# Side-chain changes in a minibinder against a Streptosporangiales DUF4237 domain-containing protein

The surface that the binder covers on this DUF4237 domain-containing protein from Streptosporangiales runs along the N-terminal helix, through the following loop and strand, to the last residue of the sequence shown. The 73-residue minibinder meets it mainly with helices 1 and 3.

Target sequence: MDELSARLEYLMSGLNFVTTFGLLPLPAGTSLEGAEAAIVQVYPEAELTGPRRTDATEVWEEIDHAFAYRGDPSGGSGMELTDAQEAELRELQDRYRVYVREFMEPVSVIYAGGCRGLPGYPVFWGYRLLILNPTREGLLLFGDASD

Starting binder sequence: NFILSSGKNEEQYMKDMEQFKKLIHQLRQIRRGPTPELKKEFLKDYEQFQKDSKEDEEFQEMGKKLLKEFRKI

This is the structural model for those sequences.
């Protein structure tokens, strides 16, 4: 997943902004109360801020919005991709969605909010989402576009 | 799938990506407030990036585009 995230970051960055994408599996059974401690094992400065219960619709809306971002007036345009790079980007985005979907079970509980101390720095957009499962691995997924 | 075929290529790609991101952030910093110190640091890091990524045509081309943007400031 690090390789997939790094390639997405390259293909979706521009000359005036960078994108960051991260996928962190959490130990099986991680609760909301324990999530920050679990994240800190990988990102020592992490701090969850204002987690709120949400659902899969918001997860897909955030991902779709992020994957459609190709720059804006304040950040400039995104990288000009060849046809081959466009095809690669779409394949990687599909693989990202497949991976995230694997963490979405009927018993899963989803939270949105903030999380400081992660790689990246949201300026133009960002998402910080937790998918938690009482008996299986959870997932922290995050993304942003920054200057 | 070219960059995901080898752990060695993956590690170098990740390093190149980190350097690439740093250059973009440095350009933004310079646009906000150009100083000779910031510009010198960018050029030093640019030269190191071009050396470290010399076998990666994509990063080489993008580096040249970043230098072109730098020169506009």
């Amino acid at each position: 997943m690090d390789e997939l995230s790094a390639r997405l970051e390259y293909l979706m960055s521009g000359l005036n902004f960078v994108t960051t994408f991260g996928l962190l599996p959490l130990p099986a059974g991680t609760s909301l109360e324990g999530a920050e401690a679990a994240i800190v094992q990988v990102y020592p400065e992490a701090e969850l801020t204002g987690p709120r219960r949400t659902d899969a619709t918001e997860v897909w809306e955030e991902i779709d919005h992020a994957f459609a971002y190709r720059g804006d007036p304040s950040g400039g345009s995104g990288m000009e991709l060849t046809d081959a790079q466009e095809a690669e980007l779409r394949e990687l985005q599909d693989r990202y969605r497949v991976y995230v979907r694997e963490f979405m079970e009927p018993v899963s509980v989803i939270y949105a909010g903030g999380c400081r101390g992660l790689p990246g720095y949201p300026v133009f957009w960002g998402y910080r989402l937790l998918i938690l499962n009482p008996t299986r691995e959870g997932l922290l997924l995050f993304g942003d576009a920054s200057d | 799938n070219f960059i995901l075929s080898s752990g060695k290529n993956e590690e170098q790609y990740m390093k190149d990506m980190e350097q690439f991101k740093k250059l973009i952030h440095q350009l933004r910093q310079i646009r906000r407030g150009p100083t000779p110190e910031l510009k010198k640091e960018f050029l030093k890091d640019y030269e190191q990036f071009q050396k470290d990524s010399k076998e990666d045509e994509e990063f080489q081309e993008m580096g040249k585009k970043l230098l072109k943007e730098f020169r506009k400031i």

All structures and outcomes are computed, with effects judged by interface scores rather than measured experimentally. Each design makes one change to the parent, the best-ranked binder up to that point.

## The ends of the helix 1 interface

The first design, p.Ile3Asn, alters a binder loop residue that rests against target Arg7. Predicted affinity is essentially unchanged, and the parent is kept. The asparagine makes no lasting contact, but binder Phe2 now meets target Arg7 and may compensate.

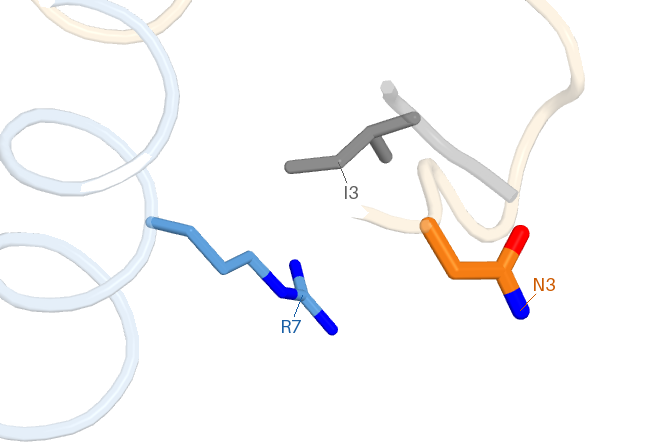
Binder change p.Ile3Asn beside target Arg7, with the old side chain in gray, the new one in orange and target residues in blue. Dashes in these pictures mark polar contacts in a single prediction; the text goes by what most predictions agree on, which may be fewer bonds.

In p.His25Lys, the binder gives up a histidine that hydrogen-bonds to the backbone of target Asp147. The design is inferior by the score, so histidine stays. No reliable bound arrangement is obtained, leaving no contacts from which to explain the result.

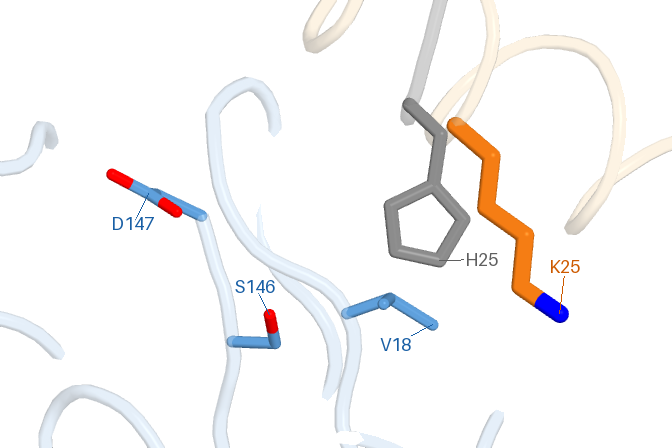
Binder change p.His25Lys with target Val18, Ser146 and Asp147.

Binder Glu10 lies against target Glu3, bringing two negative charges close together. With p.Glu10Leu, predicted affinity increases, and this design becomes the parent. Leucine touches target Asp2 and Glu3, although binder Met14 loses contact with target Asp2 and Ala6, and binder Glu69 with target Leu15. The gain probably comes from removing repulsion while still covering the start of the target helix.

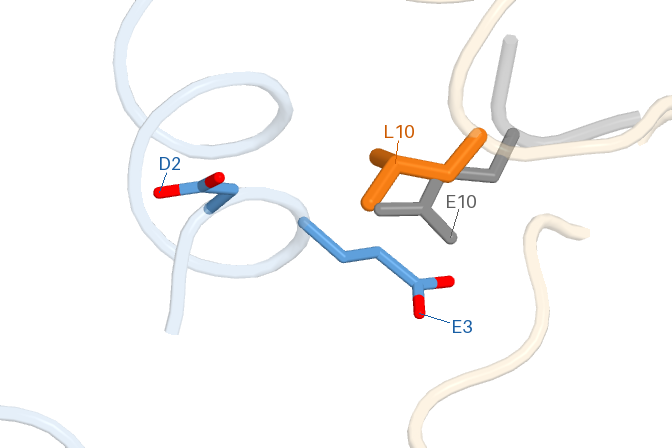
Binder change p.Glu10Leu with target Asp2 and Glu3.

## Around target Tyr10

The change p.Met17Lys puts a charge on binder helix 1 where methionine lies against target Glu9 and Tyr10. Predicted affinity decreases sharply, and the parent stands. Lysine forms a salt bridge with target Glu9 and touches Ala6, but no longer reaches Tyr10. Binder Glu18 also ends up near the like charge of target Glu9. The salt bridge apparently cannot repay the lost nonpolar packing and the cost of taking a charged group out of water.

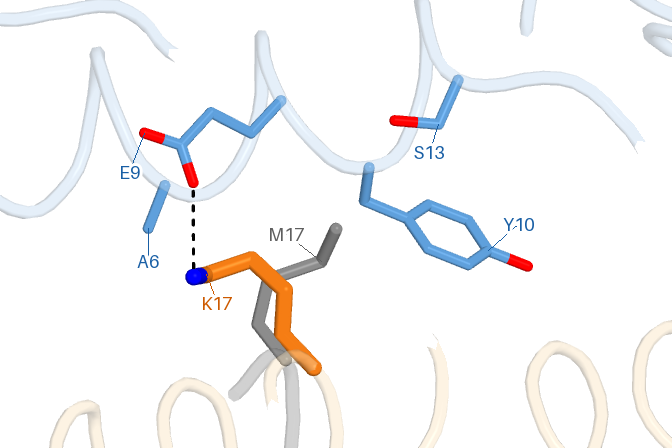
Binder change p.Met17Lys with target Ala6, Glu9, Tyr10 and Ser13.

On binder helix 3, Met62 contacts target Tyr10, Leu15 and Met79. The p.Met62Trp design is inferior by the score and is set aside. Tryptophan hydrogen-bonds to target Tyr10 and touches Ser13, Gly14 and Met79, while leaving Leu15. The rigid ring may fit this spot less well than flexible methionine, despite its added contacts.

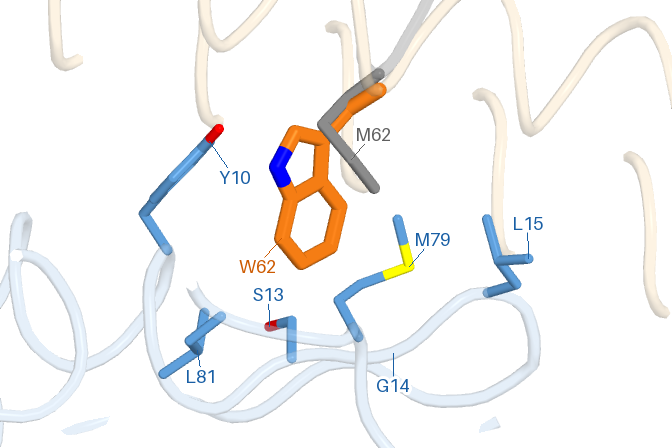
Binder change p.Met62Trp with target Tyr10, Ser13, Gly14, Leu15 and Met79.

## The rim of the interface

Binder Arg32 forms a salt bridge with target Asp147, and p.Arg32Met removes its charge. The design ranks about level with the parent, which is retained. Methionine finds no stable partner, while binder Arg28 gains a hydrogen bond to the backbone of target Ser74. The lost bridge seems to contribute little, as is common for ion pairs near solvent.

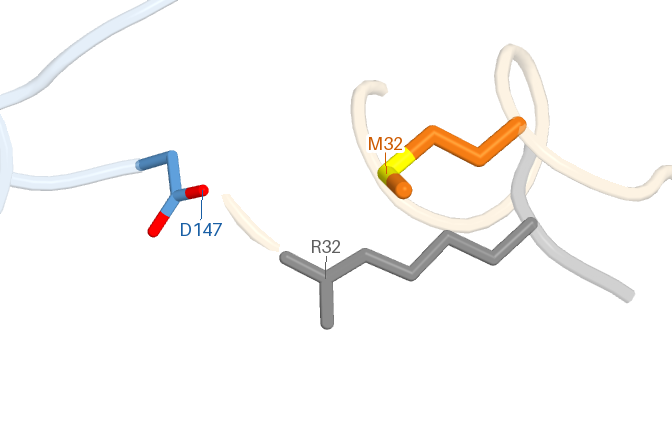
Binder change p.Arg32Met with target Asp147.

The change p.Ser5Asn affects a binder loop serine that only grazes target Arg7. Predicted affinity stays about the same, and serine is kept. Asparagine has no persistent contact with the target, suggesting that this position matters little. Elsewhere, binder Glu69 regains target Leu15, and binder Arg32 loses its bridge to target Asp147.

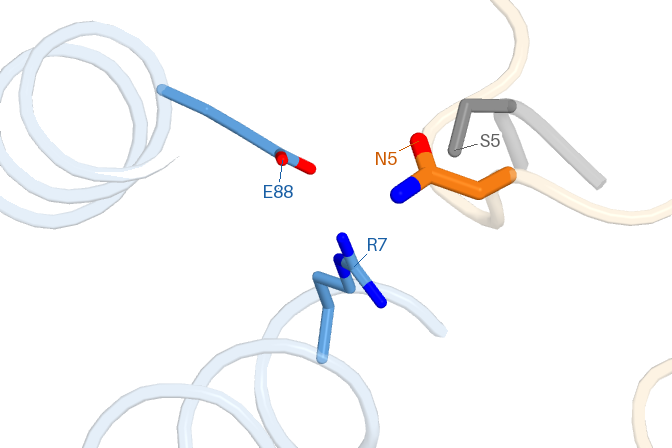
Binder change p.Ser5Asn with target Arg7 and Glu88.

## The target's first helix and nearby Gln85

Binder Glu58 forms a salt bridge with target Arg7 and a hydrogen bond with Gln85, and it meets target Tyr10 through packing and a backbone hydrogen bond. When p.Glu58Asp shortens the side chain by one methylene group, predicted affinity decreases greatly, so glutamate stays. Aspartate preserves the contacts with target Arg7 and Tyr10 but loses Gln85. Charge alone therefore appears insufficient without the reach to make that hydrogen bond.

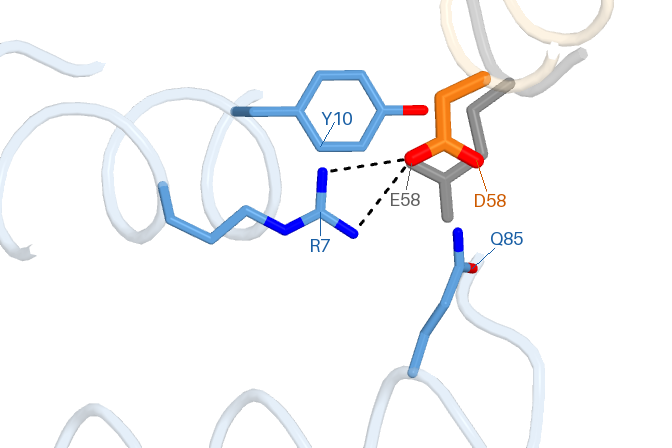
Binder change p.Glu58Asp with target Arg7, Tyr10 and Gln85.

In p.Glu58Trp, a large aromatic group replaces the same link to target Arg7, Tyr10 and Gln85. This design is far inferior by the score and is dropped. Its placement on the target is uncertain, so the new contacts are unknown. Loss of the carboxylate and added bulk are both plausible causes.

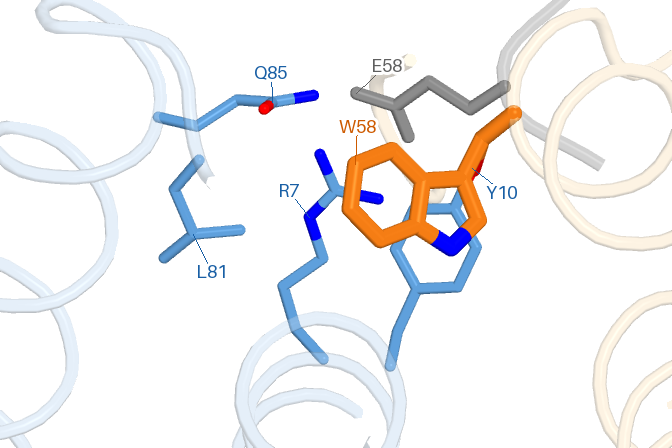
Binder change p.Glu58Trp with target Arg7, Tyr10, Leu81 and Gln85.

The change p.Met17Leu exchanges the binder methionine over target Glu9 and Tyr10 for a branched side chain. The design is superior by the score and becomes the parent. Leucine keeps both contacts and adds target Ala6, although binder Arg28 loses its salt bridge to target Asp147. Similar in size but less flexible, leucine probably fits this helix face more snugly and gives up less freedom on binding.

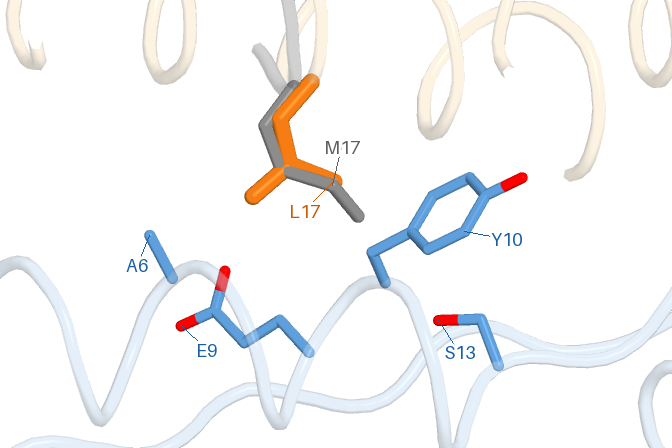
Binder change p.Met17Leu with target Ala6, Glu9, Tyr10 and Ser13.

One helical turn along, binder Phe20 touches target Tyr10 and Met79. Predicted affinity increases with p.Phe20Met, which is carried into the new parent. Methionine contacts only target Tyr10, and binder Met62 no longer touches that ring. The contacts do not explain the gain, though a flexible chain may accommodate the tyrosine more easily.

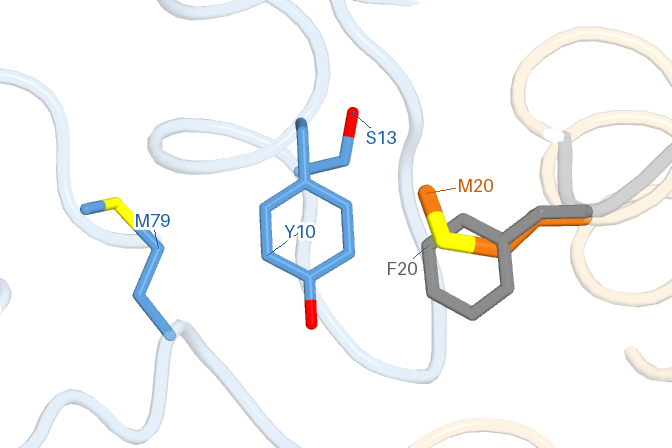
Binder change p.Phe20Met with target Tyr10, Ser13 and Met79.

## Across the target's strand, helices and C terminus

In the parent, binder His25 leans on target Asp147 and hydrogen-bonds to its backbone. The p.His25Arg design is comparable by the score and is not adopted. Arginine lies against target Val18 instead, perhaps offsetting the lost contacts. Positive charge alone is thus unlikely to account for the earlier lysine result.

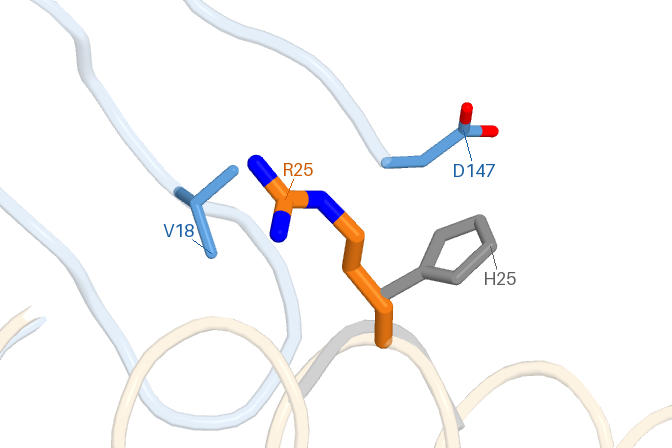
Binder change p.His25Arg with target Val18 and Asp147.

Binder Leu17 covers target Ala6, Glu9 and Tyr10, and p.Leu17Ala reduces it to a methyl group. Predicted affinity decreases steeply, and leucine is retained. Alanine has no sustained contact with the target. Together with the lysine design, this suggests that the position needs both nonpolar character and enough bulk to reach the target helix.

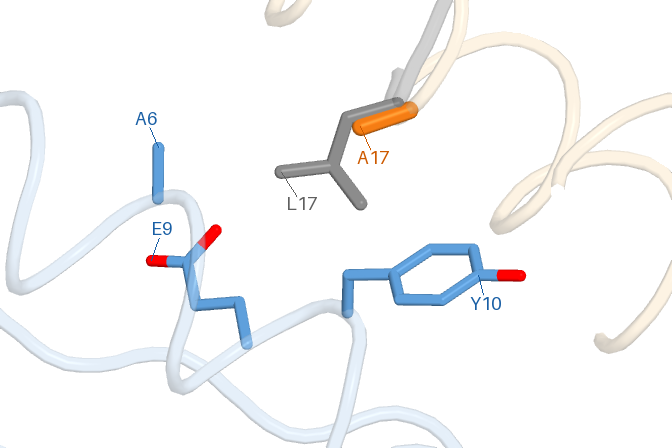
Binder change p.Leu17Ala with target Ala6, Glu9 and Tyr10.

With p.Glu58Tyr, a phenol replaces the binder carboxylate that engages target Arg7 and Gln85 beside Tyr10. The result is markedly inferior by the score, leaving the parent in place. Tyrosine touches target Tyr10 and Gln85 but makes neither the salt bridge nor the hydrogen bonds. Binder Phe2 also loses target Arg7 and Leu92. Packing seems a poor substitute for polar interactions here.

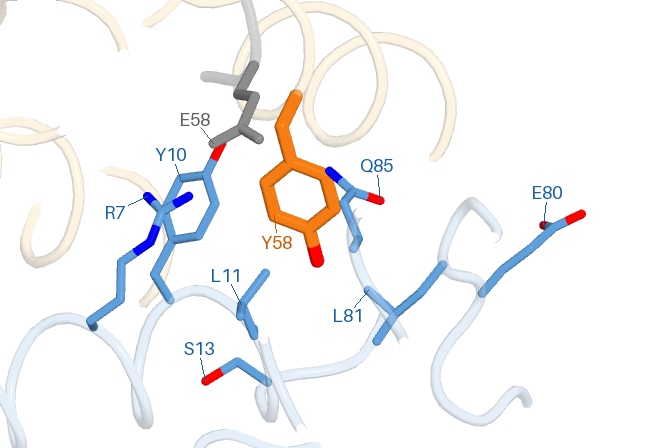
Binder change p.Glu58Tyr with target residues including Arg7, Tyr10 and Gln85.

Binder Arg28 lies against target Asp147, again salt-bridged to it in this parent, and hydrogen-bonds to the backbone of target Asn16. After p.Arg28Lys, predicted affinity is little altered, and arginine stays. Lysine keeps the packing and the bridge but lacks the hydrogen bond, which therefore appears dispensable.

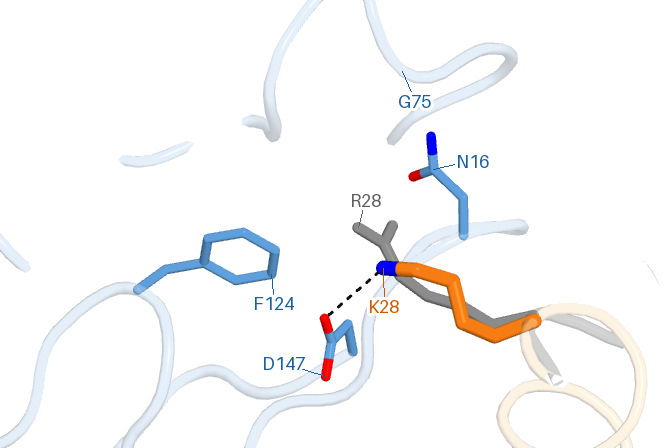
Binder change p.Arg28Lys with target Asn16, Gly75, Phe124 and Asp147.

Binder Lys21 pairs with target Glu9, rests on target Val18, and hydrogen-bonds to target Thr20 and the Thr19 backbone. The p.Lys21Leu design is far inferior by the score and is not kept. Leucine retains only the Val18 contact. The lysine's amino group probably ties the target's helix and strand to the binder, and relief of the repulsion between binder Glu18 and target Glu9 does not seem to offset its loss.

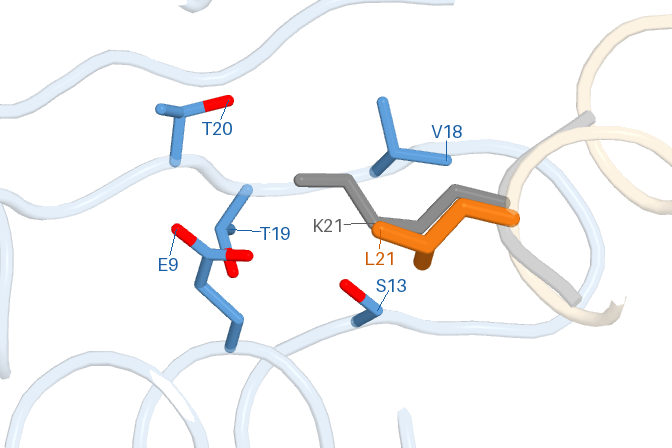
Binder change p.Lys21Leu with target Glu9, Ser13, Val18, Thr19 and Thr20.

The change p.Leu10Arg places a positive charge where binder leucine touches target Asp2 and Glu3. Predicted affinity decreases, and leucine remains. Arginine forms a salt bridge with target Glu3 but leaves Asp2, and binder Phe2 and Tyr13 lose their packing against target Arg7. An exposed ion pair may be worth less than the packing it displaces.

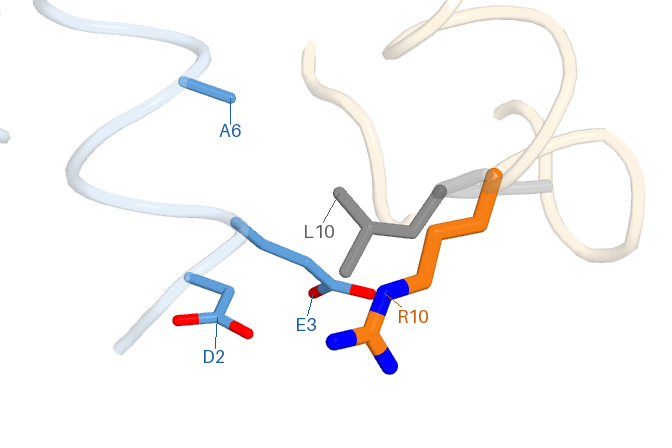
Binder change p.Leu10Arg with target Asp2, Glu3 and Ala6.

In p.Glu58Pro, proline takes the place of the binder glutamate contacting target Arg7, Tyr10 and Gln85. Predicted affinity decreases by a large margin, and the parent is kept. Only the backbone hydrogen bond to target Tyr10 survives at this position. As with the other replacements, loss of glutamate's polar contacts is the likely cause.

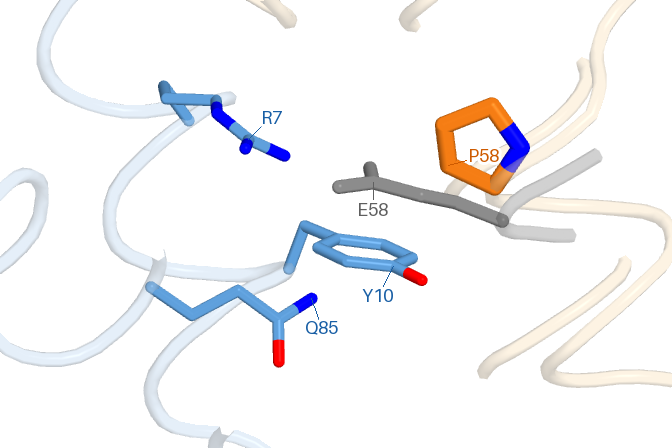
Binder change p.Glu58Pro with target Arg7, Tyr10 and Gln85.

## The interface as a whole

The best design carries p.Glu10Leu/p.Met17Leu/p.Phe20Met. It is far superior to the starting binder by the score, and its interface is predicted with confidence.

Final binder sequence: NFILSSGKNLEQYMKDLEQMKKLIHQLRQIRRGPTPELKKEFLKDYEQFQKDSKEDEEFQEMGKKLLKEFRKI

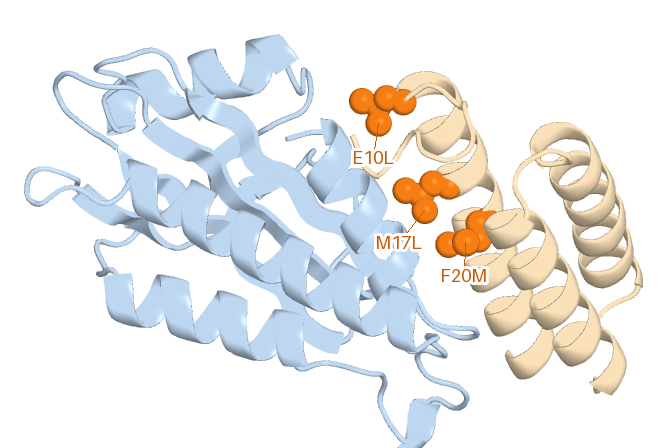
The whole final complex, with the target in pale blue, the binder in pale orange and the side chains that differ from the start as orange spheres.

The predictions favor medium-sized nonpolar side chains along the target's first helix. At binder position 10, leucine is preferred to glutamate or arginine, even beside target Asp2 and Glu3. At binder position 17, leucine best covers target Ala6, Glu9 and Tyr10, and at position 20, methionine is preferred to phenylalanine against target Tyr10.

They also favor keeping two polar anchors around this packing: binder Lys21, which reaches target Glu9, Thr19 and Thr20, and binder Glu58, which spans target Arg7 and Gln85. Binder positions 3, 5 and 32 tolerate the changes tested, position 28 accepts arginine or lysine, and position 25 accepts histidine or arginine.

In the binder, the predictions disfavor lysine or alanine at position 17, leucine at 21, lysine at 25, tryptophan at 62, and every tested replacement of Glu58, even aspartate. A new salt bridge is not expected to help on this surface when it comes at the cost of existing packing.